# Substitutions in a nanobody against a bacterial four helix bundle protein

Our target is a four helix bundle protein from bacteria.

Target sequence: MELIGYKRLIVWQKTDELALLIYKITASFPKSEIFSLTSQLRRAALSVPTNIVEGYARNSRIEFKRFIVIALGSLAETKYLLDVSFRLKYIDEGVCNKAMYVADESGRLLWKLYRSIK

Starting nanobody, numbered sequentially along the chain: EVQLVESGGGLVQPGGSLTLSCAASGFTFPPVLNAWYRQAPGKKRELVAGINSGGAIIYDDSVKGRFTISRDNAKNSVYLQMNSLRAEDTAVYYCARFQKPGGSYYTGVWGQGTLVTVSS

This is the structural model for those sequences.
């Protein structure tokens, strides 16, 4: 199957993978967190690929670069909230390490994209 | 209608420190991201540090460990503490505020810049 538009971007594919993994991970969080950590972590994670899509849609290198910076901020937030989730014992070390690996690769790809835009 | 004013730039020797301030005035929407950028002579304006609405922080690798971004929401101000300054940090430093007034549209606001010169 041929991917179209922003779906061709490896960085989008990786950040989309992260967002979906975060939704899976947070499904088991305590119900007391529904409007707190769960919602905050999901919002941060989903914001990463969303900003890539939004920047891509602007059809402007300057605008795309701006949206990538916003996405980097959301990724940093996602990583922080993952760490908090681990320290609160909502996820174990294995789950945290797997999610963090995807987040770290997403960050490398985002920075690579940012630096490649003239 | 929002305006950003940088201050704190100047001449400093290598190894020295400076604190840059960025005050927002006028009508503002909540920021999605506050950032510091810099532009050295003959180079493009590049991201130095950012702090998002949730308090998450990003740094360019070249400044990590030496620069600290912070924000005071009560004063509508953003700061950049620059320590262990090097000659390659010489640049005009700009603060930027990215906000989302319409929910689906980002606007970027920039200050006029403040010059930092690191020289013996």
């Amino acid at each position: 199957m041929e991917l179209i538009g922003y779906k061709r971007l490896i960085v989008w594919q990786k950040t989309d993978e992260l967002a979906l993994l975060i939704y899976k991970i947070t499904a088991s969080f305590p119900k007391s967190e529904i409007f707190s950590l769960t919602s905050q972590l999901r919002r941060a994670a989903l914001s990463v690929p969303t900003n890539i899509v939004e920047g891509y849609a602007r059809n402007s290198r300057i605008e795309f670069k701006r949206f990538i910076v916003i996405a980097l901020g959301s990724l940093a937030e996602t990583k922080y909230l993952l760490d908090v989730s681990f320290r609160l014992k909502y996820i174990d070390e294995g789950v945290c390490n797997k999610a963090m690996y995807v987040a770290d690769e997403s960050g490398r790809l985002l920075w690579k994209l940012y630096r490649s835009i003239k | 209608e929002v305006q950003l004013v940088e201050s704190g730039g100047g001449l400093v020797q290598p190894g020295g420190s400076l604190t840059l301030s960025c005050a927002a005035s006028g009508f503002t929407f909540p920021p999605v991201l506050n950032a510091w950028y810099r532009q050295a002579p003959g180079k493009k304006r590049e991201l130095v540090a950012g702090i998002n609405s949730g308090g998450a922080i990003i740094y360019d690798d070249s400044v990590k460990g030496r620069f600290t971004i912070s924000r005071d929401n009560a004063k509508n101000s953003v700061y950049l503490q620059m320590n262990s300054l090097r000659a390659e940090d010489t640049a005009v430093y700009y603060c930027a505020r990215f906000q989302k007034p319409g929910g689906s549209y980002y606007t970027g606001v920039w200050g006029q810049g403040t010059l930092v010169t690191v020289s013996s």

Every structure and every effect on binding described here is computed by a predictive model, not measured.

## I58H

We begin in the nanobody's CDR2, putting histidine in place of Ile58, which rests against the target's Leu72. Predicted binding is far weaker than for the starting design, our first parent sequence. The variant has no reliable placement on the target, but a polar ring is probably a poor partner for leucine's hydrocarbon side chain. We keep Ile58.

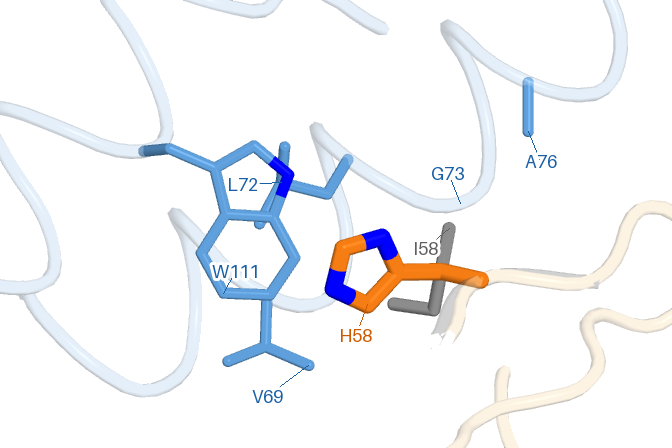
I58H laid onto the parent's pose, with the old side chain in gray, the new one in orange and target residues, including Val69, Leu72 and Trp111, in blue. Only one of the repeated predictions is pictured each time, with dashes for its possible hydrogen bonds; the discussion ignores those that don't recur across predictions.

## A56R

Also in CDR2, Ala56 sits against the target's Ala76 and Glu77, and here it becomes arginine. This design is predicted to bind much worse than the parent sequence. Its bound arrangement is uncertain. Arginine could in principle pair with the glutamate, but there may be no room for so long a side chain.

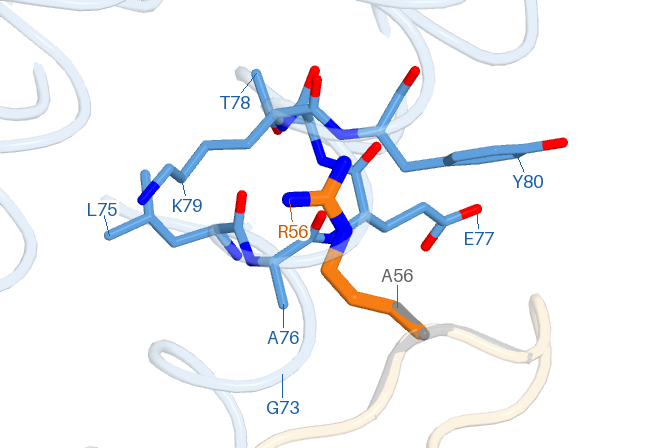
A56R superimposed on the parent's pose, near target residues Ala76, Glu77 and Tyr80.

## A56P

Now proline replaces the same alanine, whose methyl group lies by the target's Ala76 and Glu77. Predicted affinity is far lower, and no dependable complex emerges. Proline adds bulk, restricts the backbone and removes an amide hydrogen, any of which could disturb a loop this close to a helix.

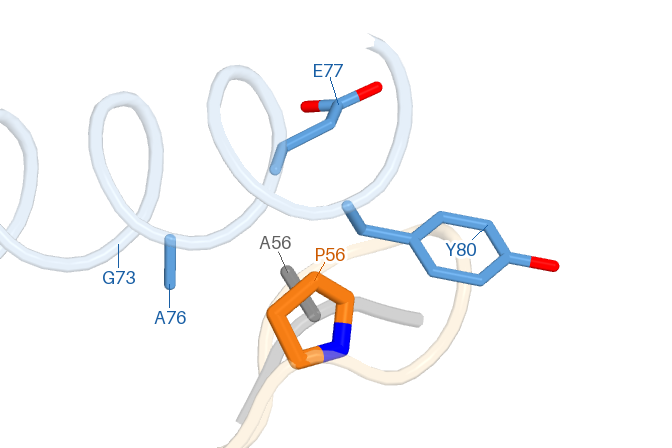
A56P with the target's Gly73, Ala76, Glu77 and Tyr80.

## N52F

Asn52 in CDR2 lies against the target's Gly73 and hydrogen bonds to its backbone and to Glu77. We substitute phenylalanine. The change is predicted to destabilize the complex greatly, and the nanobody's position becomes uncertain. A phenyl ring cannot supply the amide's hydrogen bonds, and it may also crowd the helix.

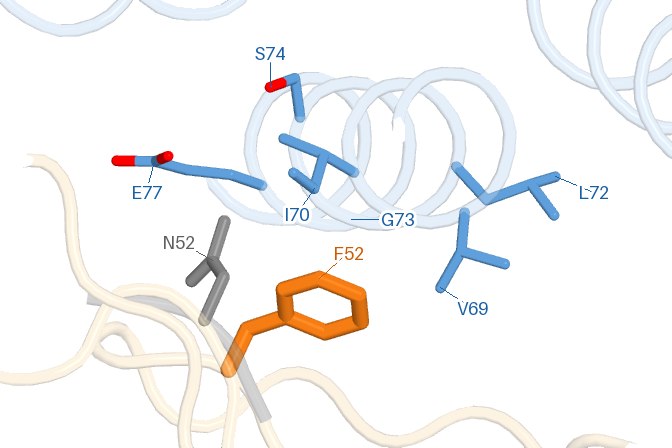
N52F beside target residues Ile70, Gly73, Ser74 and Glu77.

## S104T

Over in CDR3, Ser104 makes a backbone hydrogen bond with the target's Arg58. With threonine here, predicted binding is essentially unchanged. Thr104 only grazes Arg58, which suggests that the hydrogen bond contributes little. With nothing gained, the parent sequence keeps its serine.

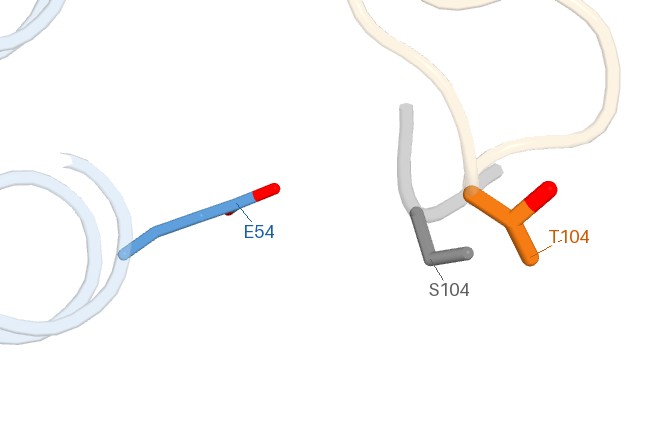
S104T with the target's Glu54.

## N52R

Back at the nanobody's Asn52, arginine takes the place of the amide that bonds to the target's Gly73 and Glu77. This is expected to reduce affinity sharply. We have no trustworthy structure to inspect, but arginine's hydrogen bond donors probably reach too far to stand in for asparagine's, even with an acidic partner nearby.

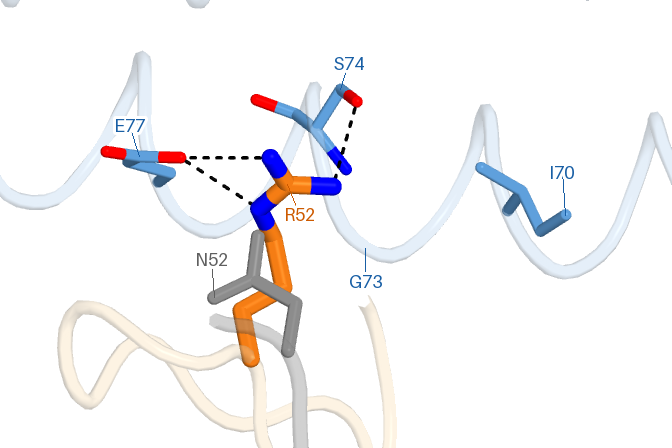
N52R and target residues Ile70, Gly73, Ser74 and Glu77.

## A56W

Next we exchange the nanobody's Ala56, tucked against the target's Ala76 and Glu77, for tryptophan. Predicted binding is much weaker, with no well-defined way for the proteins to meet. If the loop lies only a methyl group away from the helix, an indole ring would likely force them apart.

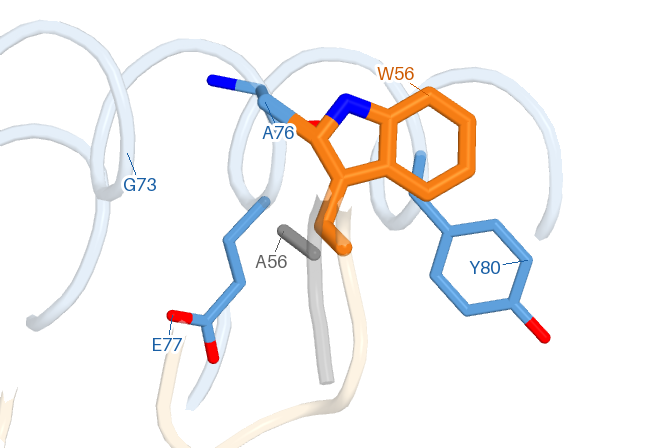
A56W near Ala76, Glu77 and Tyr80 of the target.

## I58T

This design swaps the nanobody's Ile58, the partner of the target's Leu72, for threonine. It is predicted to bind far worse, and its contacts cannot be read reliably. Threonine keeps isoleucine's branching but is shorter and more polar. Together with histidine, it suggests that this position needs a well-fitted nonpolar surface.

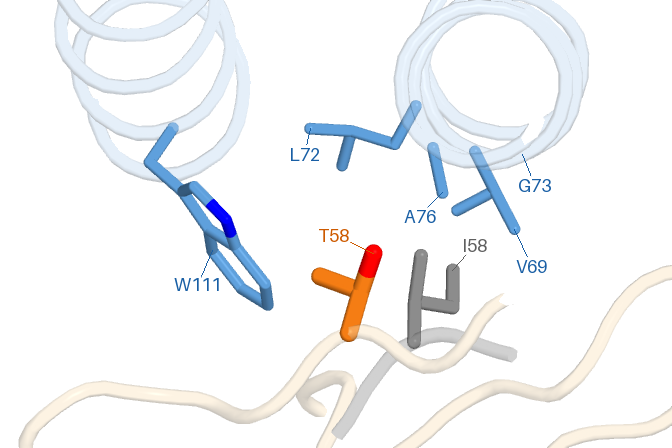
I58T with target residues Val69, Leu72, Ala76 and Trp111.

## A56M

Methionine is next at the nanobody's Ala56, opposite the target's Ala76 and Glu77. Predicted affinity falls steeply, and the binding geometry is left unresolved. Methionine is flexible and nonpolar, yet neither property seems to make up for its length.

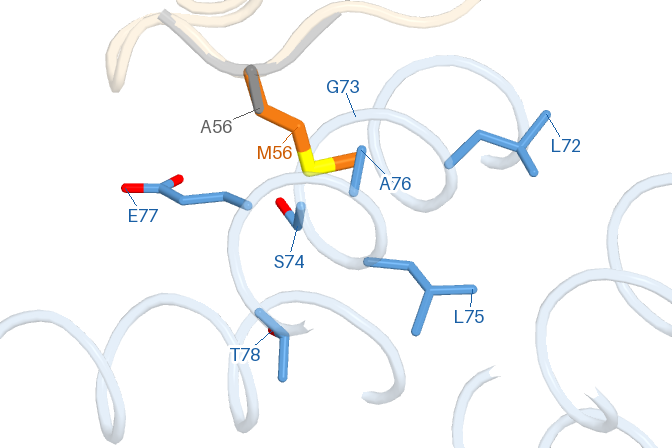
A56M overlaid on the parent's pose, along the target from Leu72 to Thr78.

## N52L

Here leucine replaces the nanobody's Asn52, the hydrogen bond partner of the target's Gly73 and Glu77. The substitution is predicted to destabilize the complex severely, and it yields no convincing bound structure. Because leucine is roughly asparagine's shape, the comparison points to the polar amide as important, beyond any space it fills.

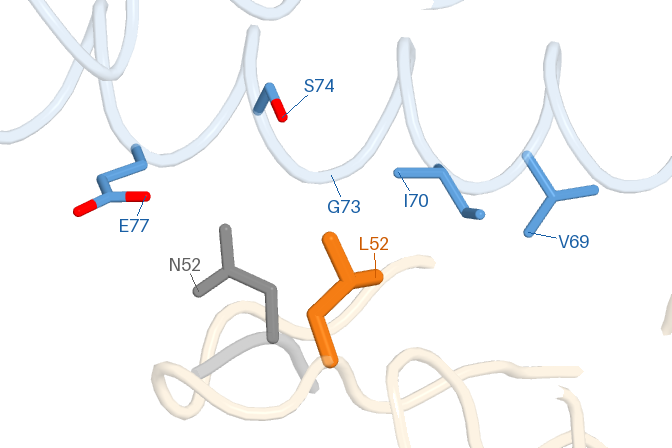
N52L beside the target's Ile70, Gly73, Ser74 and Glu77.

## A56V

We now put valine at the nanobody's position 56, where alanine meets the target's Ala76 and Glu77. Predicted binding is far weaker, with no settled placement. Even a modest branch next to the backbone appears to be too much. The starting design is still our parent sequence.

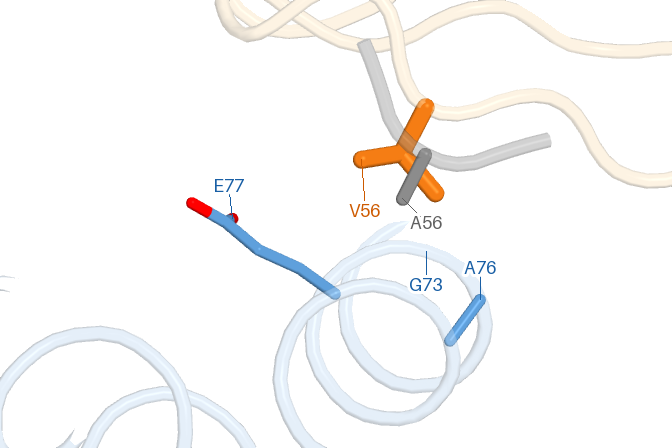
A56V with target residues Gly73, Ala76 and Glu77.

## Y106L

In CDR3, Tyr106 lies against the target's Phe67 and Ile70 and hydrogen bonds to its Asn51. We change it to leucine. This design is predicted to bind better, and it becomes the parent sequence.

Leu106 keeps the contacts with Phe67 and Ile70 and gives up the hydrogen bond. Elsewhere, the nanobody's Asn52 loses its close packing against the target's Gly73 but stays hydrogen bonded. These losses do not explain the gain, though a compact aliphatic side chain may simply suit this hydrophobic patch better.

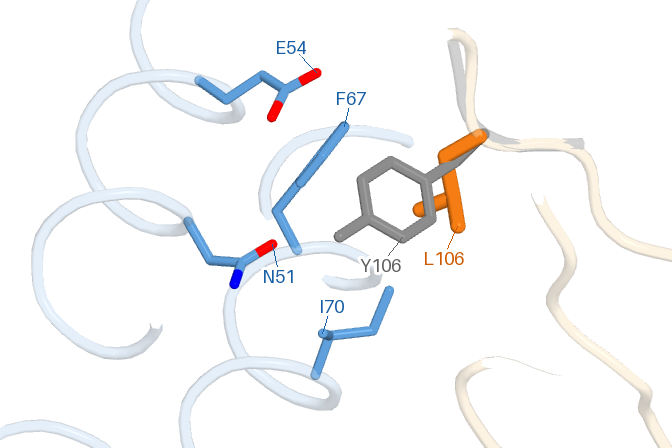
Y106L among the target's Asn51, Glu54, Phe67 and Ile70.

## A56H

With Leu106 in place, histidine replaces the nanobody's Ala56, which still touches the target's Ala76 and Glu77. Predicted affinity is much lower than for the new parent sequence.

This time we can read the contacts. His56 meets Ala76 and Glu77 and reaches the target's Tyr80, but the nanobody's Asn52 loses its hydrogen bond to Glu77. Extra bulk seems to disturb a neighboring interaction, which fits the other results at position 56. Alanine stays.

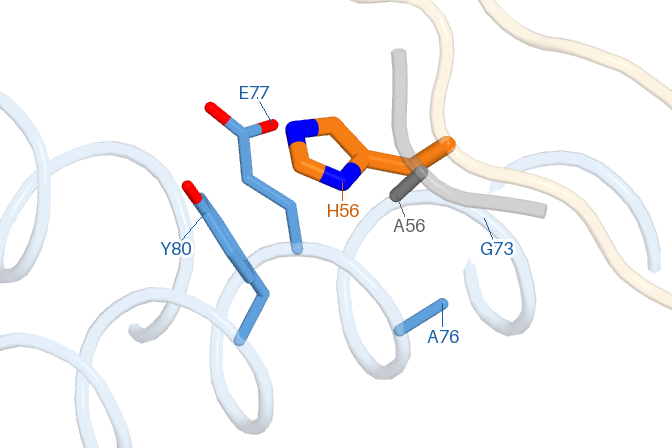
A56H next to target residues Gly73, Ala76, Glu77 and Tyr80.

## K100N

Lys100 in CDR3 makes only glancing contact with the target's Glu54. Substituting asparagine is expected to reduce affinity. Asn100 has no consistent contact with the target, and being short and neutral, it probably forfeits lysine's attraction to the glutamate. We leave this design behind.

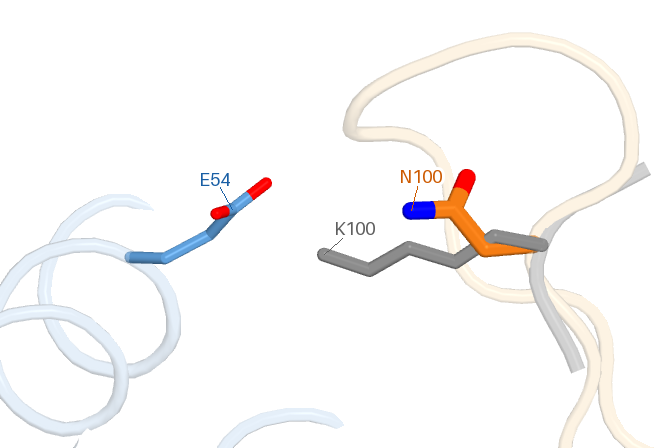
K100N with Glu54 of the target.

## K100R

The same lysine, at the edge of the target's Glu54, now becomes arginine. Predicted binding is stronger, so Arg100 joins Leu106 in the parent sequence.

Arg100 forms a salt bridge with Glu54. Its long side chain and broad guanidinium group likely engage the carboxylate more readily than lysine does. It also comes near the target's positively charged Arg58, but the salt bridge appears to outweigh any repulsion.

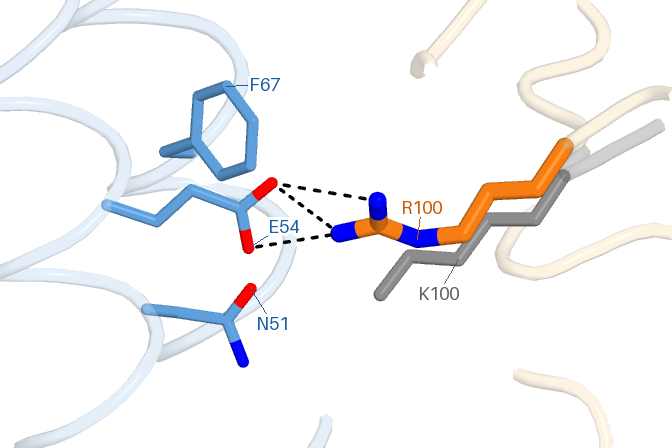
K100R near target residues Asn51, Glu54 and Phe67.

## F98L

Staying in CDR3, we put leucine in place of Phe98, which leans on the target's Arg66 and Ile70. The design is predicted to bind much worse, and its orientation on the target is unclear. The broad, flat ring may cover Ile70 and the hydrocarbon stem of Arg66 in a way leucine cannot. We retain Phe98.

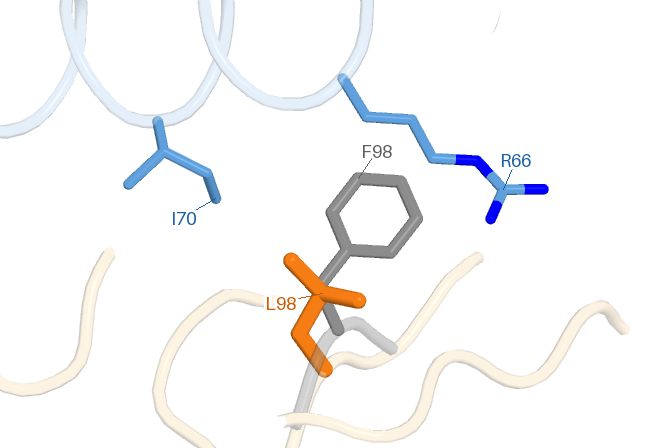
F98L laid onto the parent's pose, with the target's Arg66 and Ile70.

## N52S

Serine now replaces the nanobody's Asn52, which hydrogen bonds to the target's Gly73 backbone and Glu77. Predicted affinity is lower. The nanobody still sits on the target, but Ser52 only brushes those residues. Serine is probably small enough to fit, yet too short to make asparagine's hydrogen bonds.

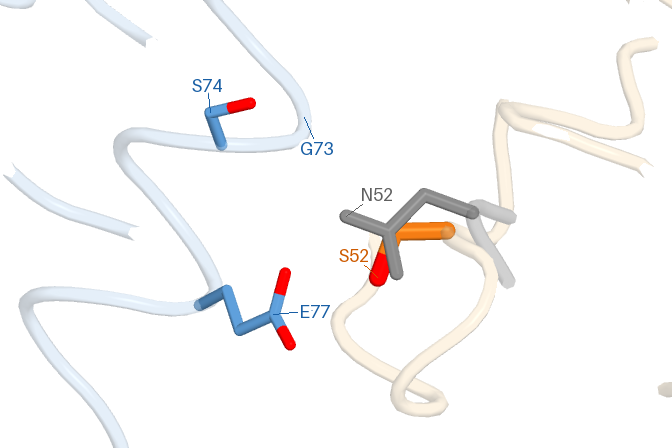
N52S with target residues Gly73, Ser74 and Glu77.

## N52Q

Glutamine at the nanobody's position 52 carries the same amide that asparagine offers to the target's Gly73 and Glu77, one methylene farther out. This substitution is predicted to destabilize the complex greatly, leaving no credible bound arrangement. The amide alone is apparently not enough, and its distance from the backbone matters too. Asn52 remains.

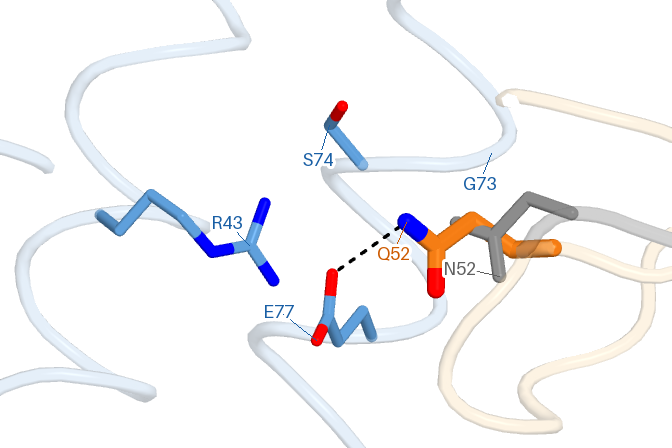
N52Q with the target's Arg43, Gly73, Ser74 and Glu77.

## I57T

Ile57 in CDR2 has only slight contact with the target's Ala76, and we replace it with threonine. The substitution is expected to enhance affinity, and we carry it forward.

Thr57 is just as marginal a neighbor of Ala76. Farther away, the nanobody's Phe98 gains contact with the target's Val69, while its Lys44 stops packing against the target's Lys118. The local contacts do not account for the improvement, though a subtle shift in how the nanobody sits might.

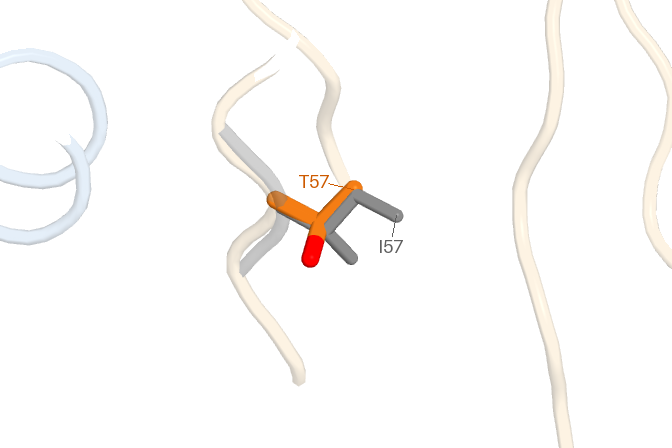
I57T, with no target residue close enough to be drawn.

## Y106L/K100R/I57T

The best design overall combines these three substitutions, and its predicted binding is far stronger than that of the starting design.

Final nanobody: EVQLVESGGGLVQPGGSLTLSCAASGFTFPPVLNAWYRQAPGKKRELVAGINSGGATIYDDSVKGRFTISRDNAKNSVYLQMNSLRAEDTAVYYCARFQRPGGSYLTGVWGQGTLVTVSS

Its interface is modelled with confidence and lies almost entirely on the target's helices.

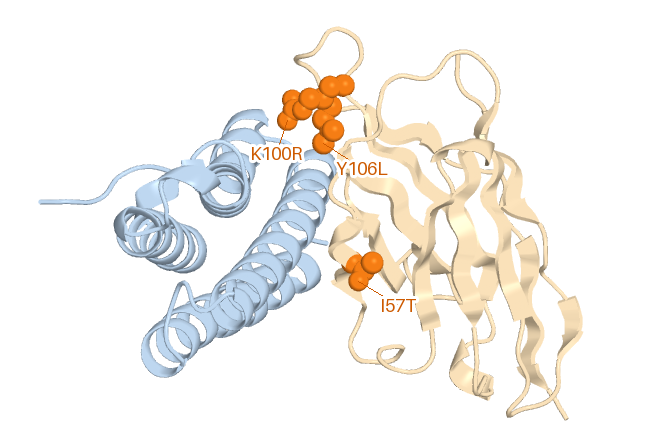
The whole Y106L/K100R/I57T complex, with the target in pale blue, the nanobody in pale orange and the substituted side chains as orange spheres.

## What this target wants from a binder

The predictions favor hydrophobic cover for the target's Phe67, Val69, Ile70 and Leu72. The nanobody supplies it through Val32 and Leu33 in CDR1, Ile58 in CDR2, and Phe98 and Leu106 in CDR3. Shape seems to matter at each site, since leucine is preferred to tyrosine at 106 but fares far worse than phenylalanine at 98.

Around the target's Gly73, Ala76 and Glu77, they favor a close fit from CDR2, with tiny Ala56 against the helix and Asn52 at just the length to hydrogen bond. They also favor arginine at the nanobody's position 100, paired with the target's Glu54, and threonine over isoleucine at 57, for less obvious reasons.

Other modelled contacts remain untested by substitution. In the framework, Leu47 meets the target's Val69, Trp111 and Tyr114, Asp60 pairs with its Arg115, and Lys44 bonds to the backbone of its Lys118. In CDR3, Tyr105 rests on the target's Arg58 and hydrogen bonds to its Glu63.

On the nanobody, the predictions argue against anything larger than alanine at 56, polar replacements at 58, a short neutral residue at 100, and longer, shorter or nonpolar substitutes for Asn52.